Client: The target is a DUF86 domain-containing protein from Chloroflexota, and the site is a mostly helical surface with adjoining loops.

Target sequence: MPGRDWRFRLDHIVEAIDYILGYTQGLTFEQFCQNSMAVHATIHNFEIVGEAARNVPQALKDQHPEVPWQDMIDMRNVVAHHYFGIELTIIWRTIQNNLPPLAIQIRDILDSHDDV

Starting nanobody: QVQLQESGGGLVQAGGSLRLSCAASGTIFQKPFNGWYRQAPGKERELVAGIYKKGSTAYADSVKSRFTISRDNAKNTVYLQMNSLKPEDTAVYYCAALGFFSIDDDYWGQGTQVTVSS

This is the structural model for those sequences.
Amino acid sequence: MPGRDWRFRLDHIVEAIDYILGYTQGLTFEQFCQNSMAVHATIHNFEIVGEAARNVPQALKDQHPEVPWQDMIDMRNVVAHHYFGIELTIIWRTIQNNLPPLAIQIRDILDSHDDV
Amino acid sequence: QVQLQESGGGLVQAGGSLRLSCAASGTIFQKPFNGWYRQAPGKERELVAGIYKKGSTAYADSVKSRFTISRDNAKNTVYLQMNSLKPEDTAVYYCAALGFFSIDDDYWGQGTQVTVSS
């Protein structure tokens, strides 16, 4: 694999997820939908997650097939449709249910591949 | 029809143990992620532990080393072994079978109360 390029990508994924979780902490769904700054910042960070996941080397993805790499990439399609309003429910559900375990999973990869 | 059924909750003294069970139908059990979430009064629902279809697990920091999630594929059942319980573990515990990044595939149990007295 190229140097530590994949580590940089995983760091970006975790950082973006942490931002999303921070922006939405303590909000209800209705409060989230009414907070256009939180919505737009969340969408931006989902795009970062997707771009970083697209650039993770296939060899690393093959070692960790339990990670939803393609779903992370495809989230861009969901966020692109947020302008119609119905996708905010999908975005919210993803934040509440999927992002916390995903962040743990990516951190575990970073920790398990620590060498020198 | 019952899709996910939690059992094993109750009242326990601090330092004690409980084992939660979540029985699922076969189709629901095949979701990519099975997990336990909890919600205390006045707080947001939070991840406790999860297990992915291929066996990797995720634990919240607050329960790491004390709780163990496991799965019995023959019985379509997910377990949460909770040891060294603390009063802050008091919450309603929900079993979930989740699709990933999809609204149509999520299933939730009704919840079981766990109360840890000091």
């Amino acid at each position: 694999m190229p140097g530590r390029d994949w580590r940089f990508r995983l760091d970006h994924i975790v950082e973006a997820i942490d931002y999303i979780l921070g922006y939405t902490q303590g909000l209800t769904f209705e409060q989230f939908c009414q907070n256009s700054m939180a919505v737009h910042a969340t969408i931006h960070n989902f795009e970062i997650v997707g771009e970083a996941a697209r650039n993770v080397p296939q060899a690393l993805k093959d070692q960790h097939p339990e990670v939803p790499w393609q779903d992370m990439i495809d989230m861009r399609n969901v966020v692109a449709h947020h302008y119609f309003g119905i996708e905010l429910t999908i975005i919210w559900r993803t934040i509440q249910n999927n992002l916390p375990p995903l962040a743990i999973q990516i951190r575990d990869i970073l920790d398990s591949h620590d060498d020198v | 029809q019952v899709q996910l059924q939690e059992s094993g909750g109750g009242l326990v003294q601090a330092g004690g143990s409980l084992r939660l069970s979540c029985a699922a139908s076969g189709t629901i059990f095949q979701k990519p992620f099975n997990g336990w979430y909890r919600q205390a009064p006045g707080k947001e629902r939070e991840l406790v532990a999860g297990i992915y279809k291929k066996g990797s697990t995720a634990y919240a920091d607050s329960v790491k080393s004390r709780f163990t999630i496991s799965r019995d594929n023959a019985k379509n059942t997910v377990y949460l072994q909770m040891n060294s319980l603390k009063p802050e573990d008091t919450a309603v515990y929900y079993c979930a079978a989740l699709g990933f990044f999809s609204i149509d595939d999520d299933y939730w149990g009704q919840g079981t109360q766990v109360t840890v007295s000091s």

Consultant: All the structures and binding effects we discuss are computed, not measured. Residues are numbered sequentially along each chain, not by an antibody scheme. Each step modifies the working design, meaning the best nanobody so far.

Client: Step 1 makes the swaps Y52S and F101Y. What happens?

Consultant: Tyr52 in CDR2 lies against target Gln105 and hydrogen-bonds to it. Phe101 in CDR3 nestles among target Asp71, Met72, Met75, Thr94, Asn98 and Leu102. Predicted affinity decreases sharply, and no reliable binding pose emerges. Losing one ring or adding a hydroxyl to the other could be responsible.

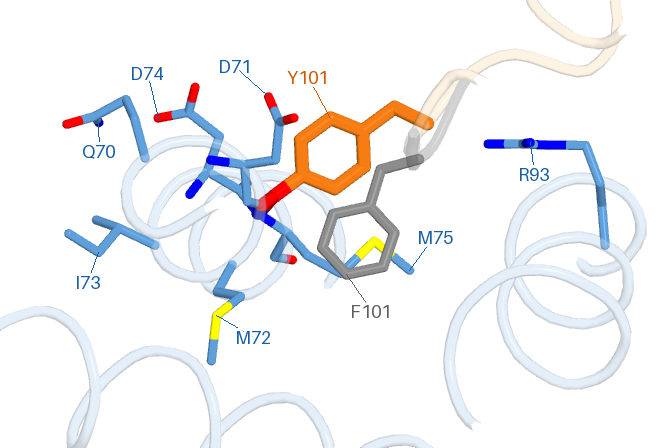
F101Y near target Asp71, Met72 and Met75, with the old side chain gray, the new one orange and target residues blue. Dashes in these pictures mark polar contacts in a single prediction; the discussion ignores those that don't recur across predictions.

Client: What about G99E with I103P?

Consultant: In CDR3, Gly99's backbone hydrogen-bonds to target Asn98, and Ile103 rests on target Arg93. This is expected to be a weaker binder. Pro103 reaches target Ile90 and Arg93, but Glu99 only grazes Asn98, and binder Phe101 stops packing against it. That loosening may explain the decline.

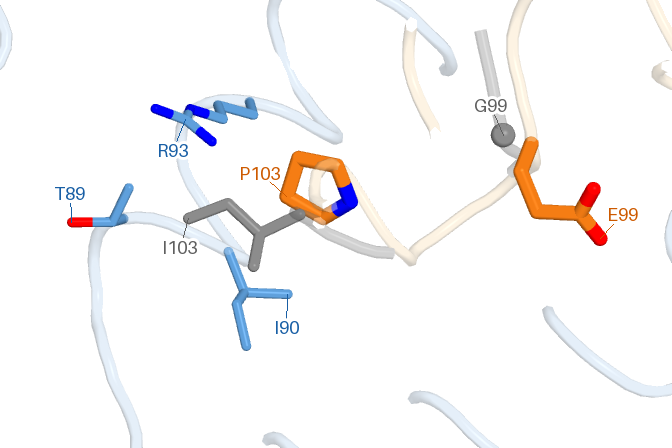
I103P and G99E, with target Thr89, Ile90 and Arg93.

Client: Step 3 pairs K54G with S56T.

Consultant: Both CDR2 residues sit at the rim, Lys54 brushing target Pro65 and Glu66, and Ser56 brushing Glu66 and Gln105. Predicted affinity decreases greatly. The pose is uncertain, and such faint contacts don't explain the loss.

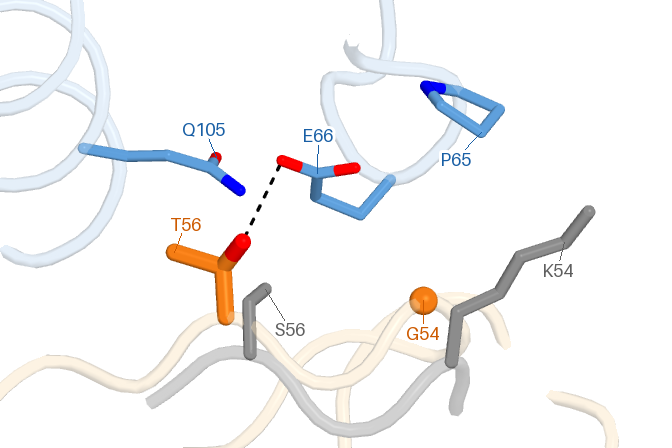
S56T and K54G beside target Pro65, Glu66 and Gln105.

Client: And S56Y with G99D?

Consultant: Ser56 skims target Glu66 and Gln105, while Gly99 makes its backbone bond to target Asn98. A much weaker binder is expected, with no dependable pose. Both swaps add bulk, so crowding is possible, but neither can be singled out.

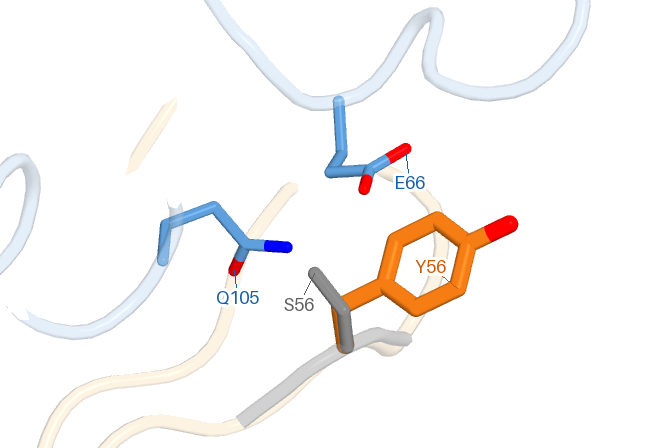
S56Y with target Glu66 and Gln105.

Client: Step 5 tries Y52W and F100V.

Consultant: Tyr52 bonds to target Gln105, and Phe100 in CDR3 leans on target Pro68 and Asp71. Predicted affinity decreases. The new contacts are unclear, though tryptophan lacks tyrosine's hydroxyl and valine covers less surface than phenylalanine, and either might matter.

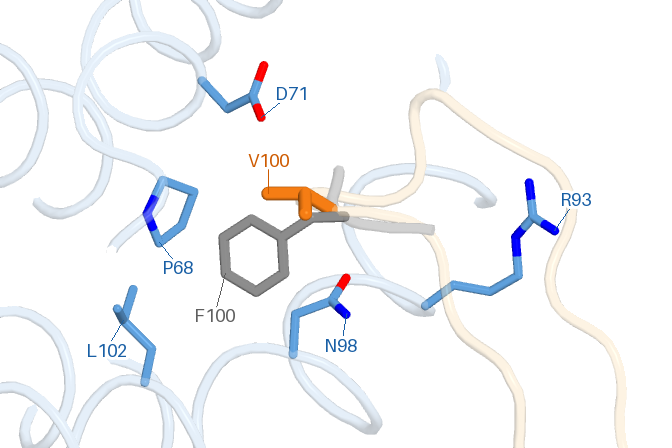
F100V amid target Pro68, Asp71 and Asn98.

Client: How do Y52F and G99D fare?

Consultant: The original residues hydrogen-bond to target Gln105 and Asn98, respectively. The variant is expected to be a weaker binder, and its placement is uncertain. Phenylalanine keeps the ring without the hydroxyl, which may cost a bond, but the aspartate's effect can't be separated.

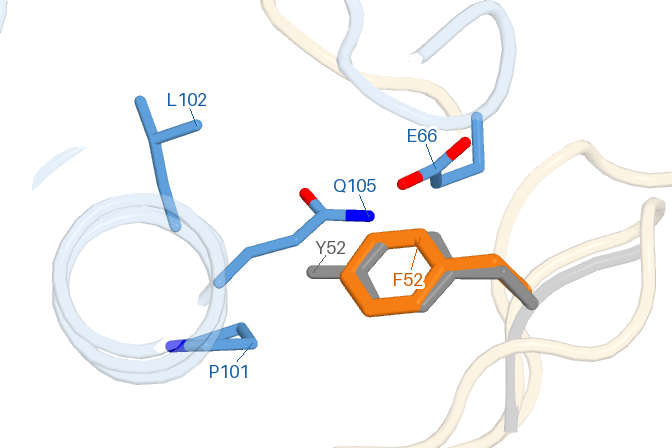
Y52F near target Pro101 and Gln105.

Client: Step 7 brings F33R and Y59M.

Consultant: Phe33 in CDR1 sits against target Pro101, and Tyr59 in CDR2 just reaches target Ile104. There is a large decrease in predicted affinity, with no trustworthy pose. Aromatic faces pair well with proline rings, so charged arginine is plausibly a poor substitute.

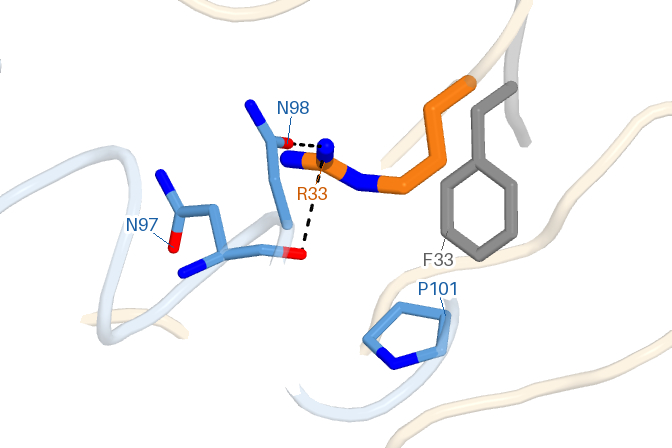
F33R with target Asn97, Asn98 and Pro101.

Client: What of F101L plus S102G?

Consultant: Phe101 occupies the patch around target Met72 and Met75, and Ser102's backbone bonds to target Arg93. Predicted affinity decreases, leaving the pose unresolved. Leucine may fill that patch less fully here, or glycine may make CDR3 too flexible.

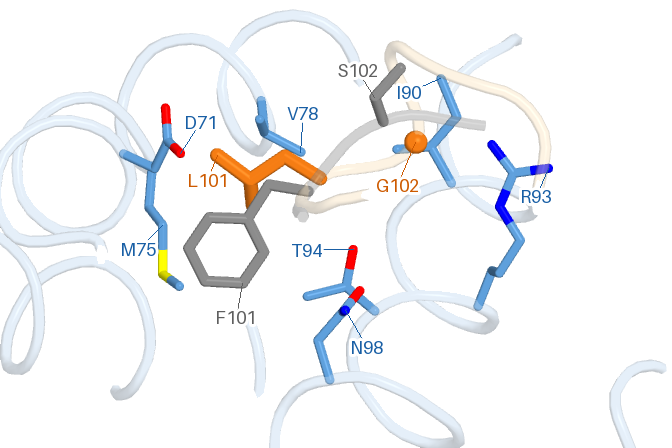
F101L and S102G, with target Met75, Arg93 and Thr94.

Client: Step 9 combines Y52T and S56T.

Consultant: Tyr52 holds target Gln105, which Ser56 only approaches. This is expected to be a far weaker binder. No pose is reliable, but threonine is probably too short to replace the tyrosine's contacts.

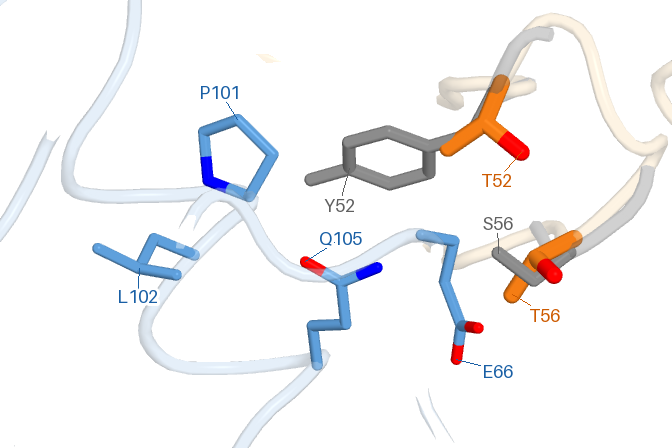
Y52T and S56T laid onto the earlier design's pose, near target Glu66 and Gln105.

Client: And Y52T together with F101L?

Consultant: These replace the rings touching target Gln105 and the methionine patch. Predicted affinity decreases steeply. The new contacts can't be assigned, though shrinking both side chains likely sacrifices packing.

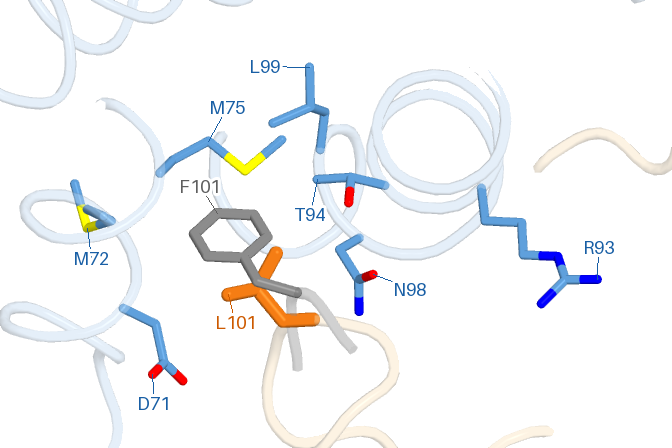
F101L among target Asp71, Met72, Met75 and Thr94.

Client: Step 11 is S102Q with D106K.

Consultant: Both CDR3 residues engage target Arg93, Ser102 through its backbone and Asp106 through a salt bridge. The expectation is a much weaker binder, without a settled pose. Lysine puts a positive charge where a negative one met the arginine, so repulsion is a reasonable suspect.

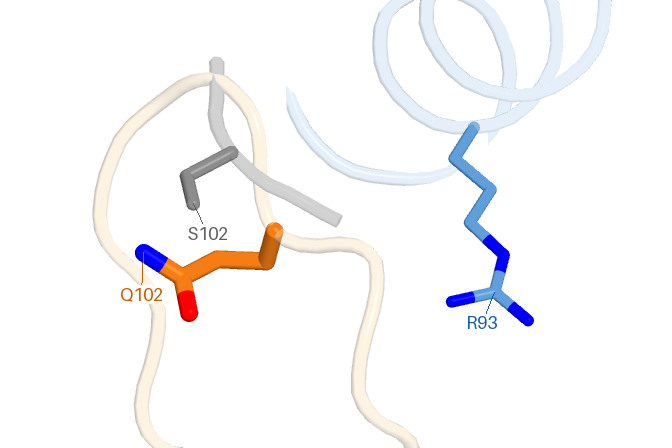
S102Q beside target Arg93.

Client: How about P32W and I103P?

Consultant: Pro32 in CDR1 has no lasting target contact, and Ile103 rests on target Arg93. Predicted affinity increases greatly, and both swaps enter the working design.

Trp32 spreads across target Pro68, Asn98, Pro101 and Leu102 and hydrogen-bonds to Gln105, while binder Pro103 stays against Arg93. Binder Tyr52 gains a bond to the target backbone at Gln105, though Phe101 loses its backbone bond to Asn98. Tryptophan's broad ring and hydrogen-bond donor seem suited to this partly greasy, partly polar surface, but the proline may contribute too.

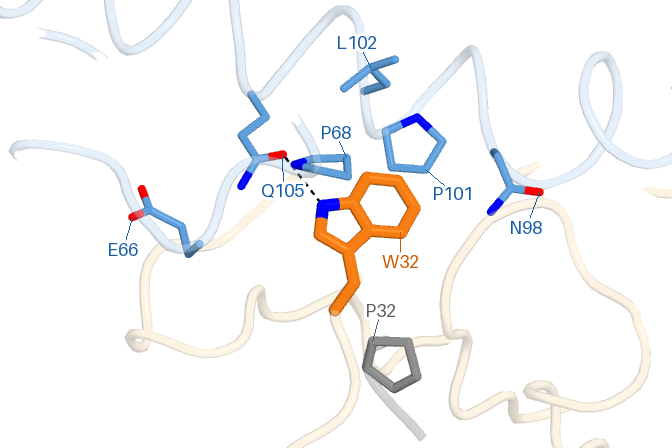
P32W with target Pro68, Asn98, Pro101, Leu102 and Gln105.

Client: Step 13 adds F33W and F100Y to that design.

Consultant: Phe33 meets target Pro101, and Phe100 meets target Pro68 and Asp71. Predicted affinity decreases sharply. The new rings keep the same partners, so the contacts offer no explanation.

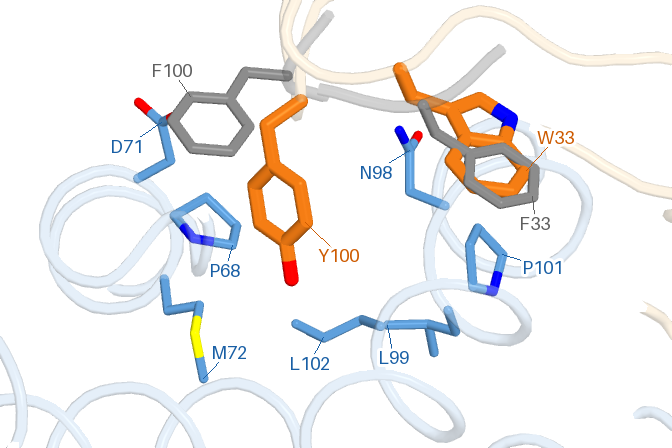
F100Y and F33W, with target Pro68, Asp71 and Pro101.

Client: What do W32F and S102D do?

Consultant: Trp32 spans target Pro68 and Pro101 and bonds to Gln105, while Ser102 now lacks a consistent contact. A far weaker binder is expected, and its pose is doubtful. Phenylalanine is smaller and its ring cannot donate that bond, which may hurt, as might the added charge.

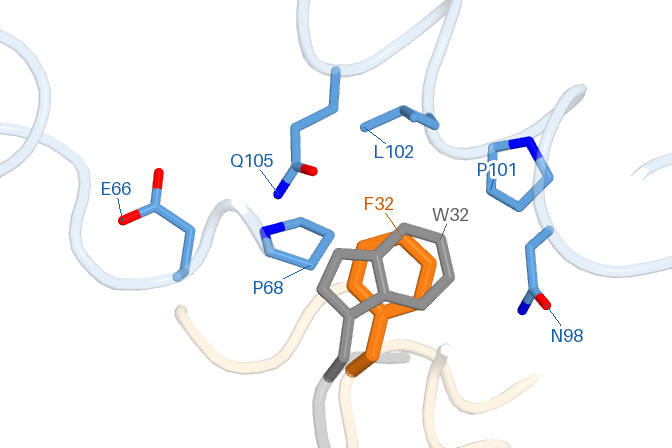
W32F near target Pro68, Pro101 and Gln105.

Client: Step 15 makes Y59R and L98G.

Consultant: Tyr59 grazes target Ile104, and Leu98 in CDR3 lies against target Asn97. Predicted affinity decreases. Arg59 still only grazes, and Gly98 holds no contact. Binder Trp32 and Tyr52 lose bonds to target Gln105, and Phe101 leaves target Asp71. New contacts, from Trp32 to target Glu66 and from binder Glu44 to target Gln25 and Gly26, apparently don't compensate.

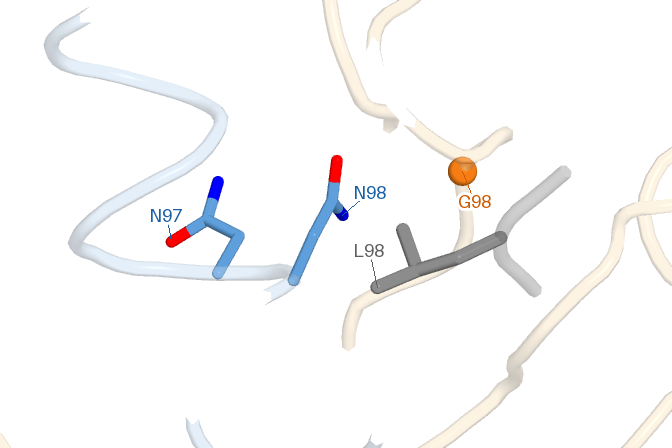
L98G beside target Asn97 and Asn98.

Client: And W32F with Y52T?

Consultant: Trp32 and Tyr52 both touch target Pro101 and hydrogen-bond to Gln105. This is expected to be a much weaker binder. Its placement is unreliable, but the smaller side chains probably loosen that shared grip.

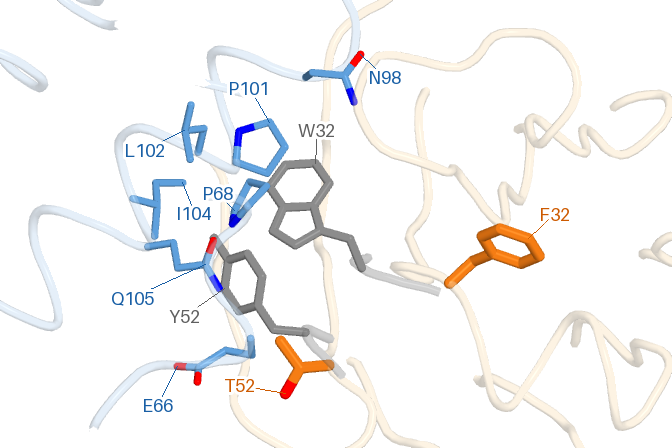
W32F and Y52T laid onto the earlier design's pose, with target Pro68, Pro101 and Gln105.

Client: Step 17 tries Y59I and L98A.

Consultant: Again, Tyr59 skims target Ile104 and Leu98 covers target Asn97. Predicted affinity decreases by a wide margin. Ile59 remains peripheral, Ala98 scarcely reaches target Asn98, and Phe101 loses target Asp71. Binder Lys54 and Ser56 gain bonds to target Glu66, and Phe100 reaches target Met75. Shortening the leucine may remove support for CDR3, though these mixed changes don't explain so large a drop.

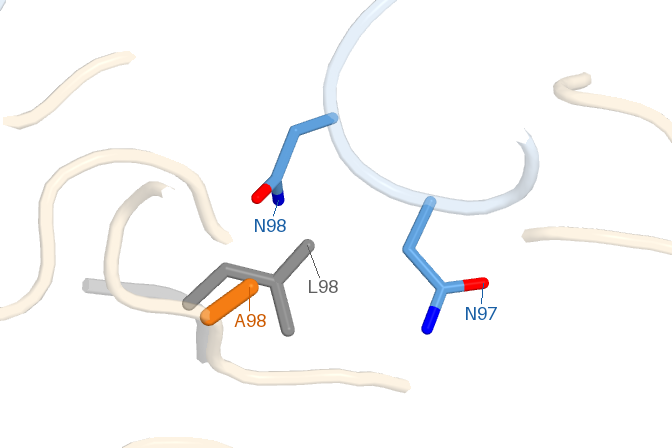
L98A with target Asn97 and Asn98.

Client: What happens with G99D and F101L?

Consultant: In the working design, Gly99 only brushes target Asn98, and Phe101 contacts target Asp71, Met75 and Thr94. Predicted affinity increases, so both swaps are kept.

Asp99's backbone bonds to target Arg93 and Asn98, and Leu101 settles against target Asp71, Asp74 and Met75. Binder Phe100 gains target Thr94 and Leu99, and Ser102 regains its backbone bond to Arg93, although binder Leu98 leaves target Asn97. The loop seems to rearrange, with Phe100 taking over much of the patch Phe101 first held. Each swap appeared earlier in pairs predicted to be weaker, so their value probably depends on each other or on Trp32 and Pro103.

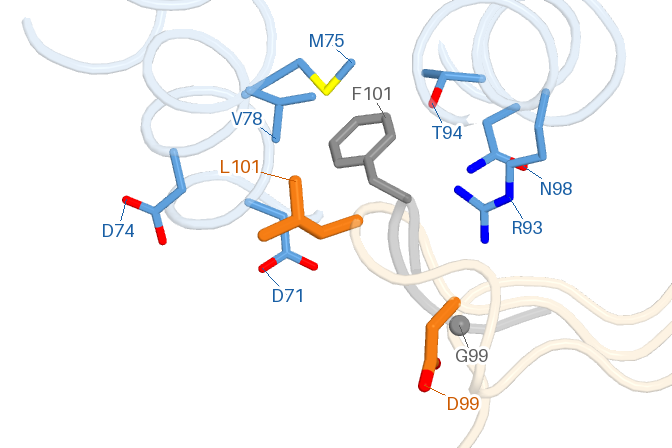
F101L and G99D, with target Asp71, Asp74, Met75, Arg93 and Asn98.

Client: Which design comes out best overall?

Consultant: The one carrying P32W, G99D, F101L and I103P. It is expected to be a far stronger binder than the start, and its interface is modelled with confidence.

Final sequence: QVQLQESGGGLVQAGGSLRLSCAASGTIFQKWFNGWYRQAPGKERELVAGIYKKGSTAYADSVKSRFTISRDNAKNTVYLQMNSLKPEDTAVYYCAALDFLSPDDDYWGQGTQVTVSS

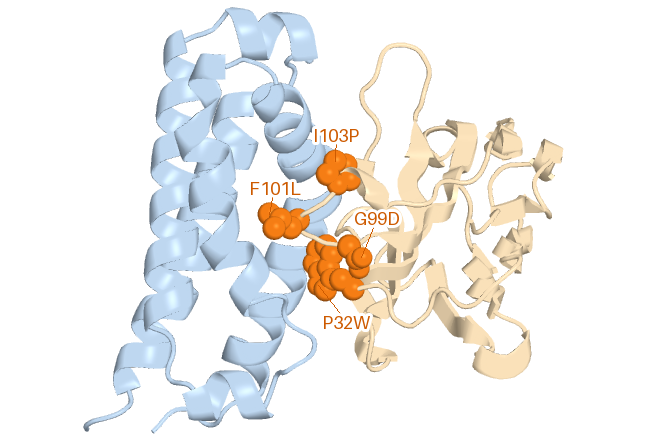
The final complex, with the target pale blue, the binder pale orange and side chains that differ from the start as orange spheres.

Client: So what does this target want from a binder?

Consultant: The predictions favor aromatic side chains around target Pro101: binder Trp32, Phe33 and Tyr52, with the tryptophan and tyrosine also supplying hydrogen bonds at Gln105. In CDR3, they favor Phe100 among target Pro68, Met72 and Leu99, with Leu101 alongside on Met75. Target Arg93 takes backbone bonds from binder Asp99, Phe100 and Ser102, packing from Pro103 and a salt bridge from acidic Asp106. Framework Tyr37 and Trp108 meet target Asn97, and Leu47 meets target Pro100 and Pro101, though no step varies them.

The predictions discourage replacing binder Trp32, Phe33, Tyr52 or Phe100, shrinking Leu98, or reversing Asp106's charge, and even changes at the CDR2 rim can be costly. Every step pairs its swaps, so these preferences are best read as applying to combinations, especially within CDR3.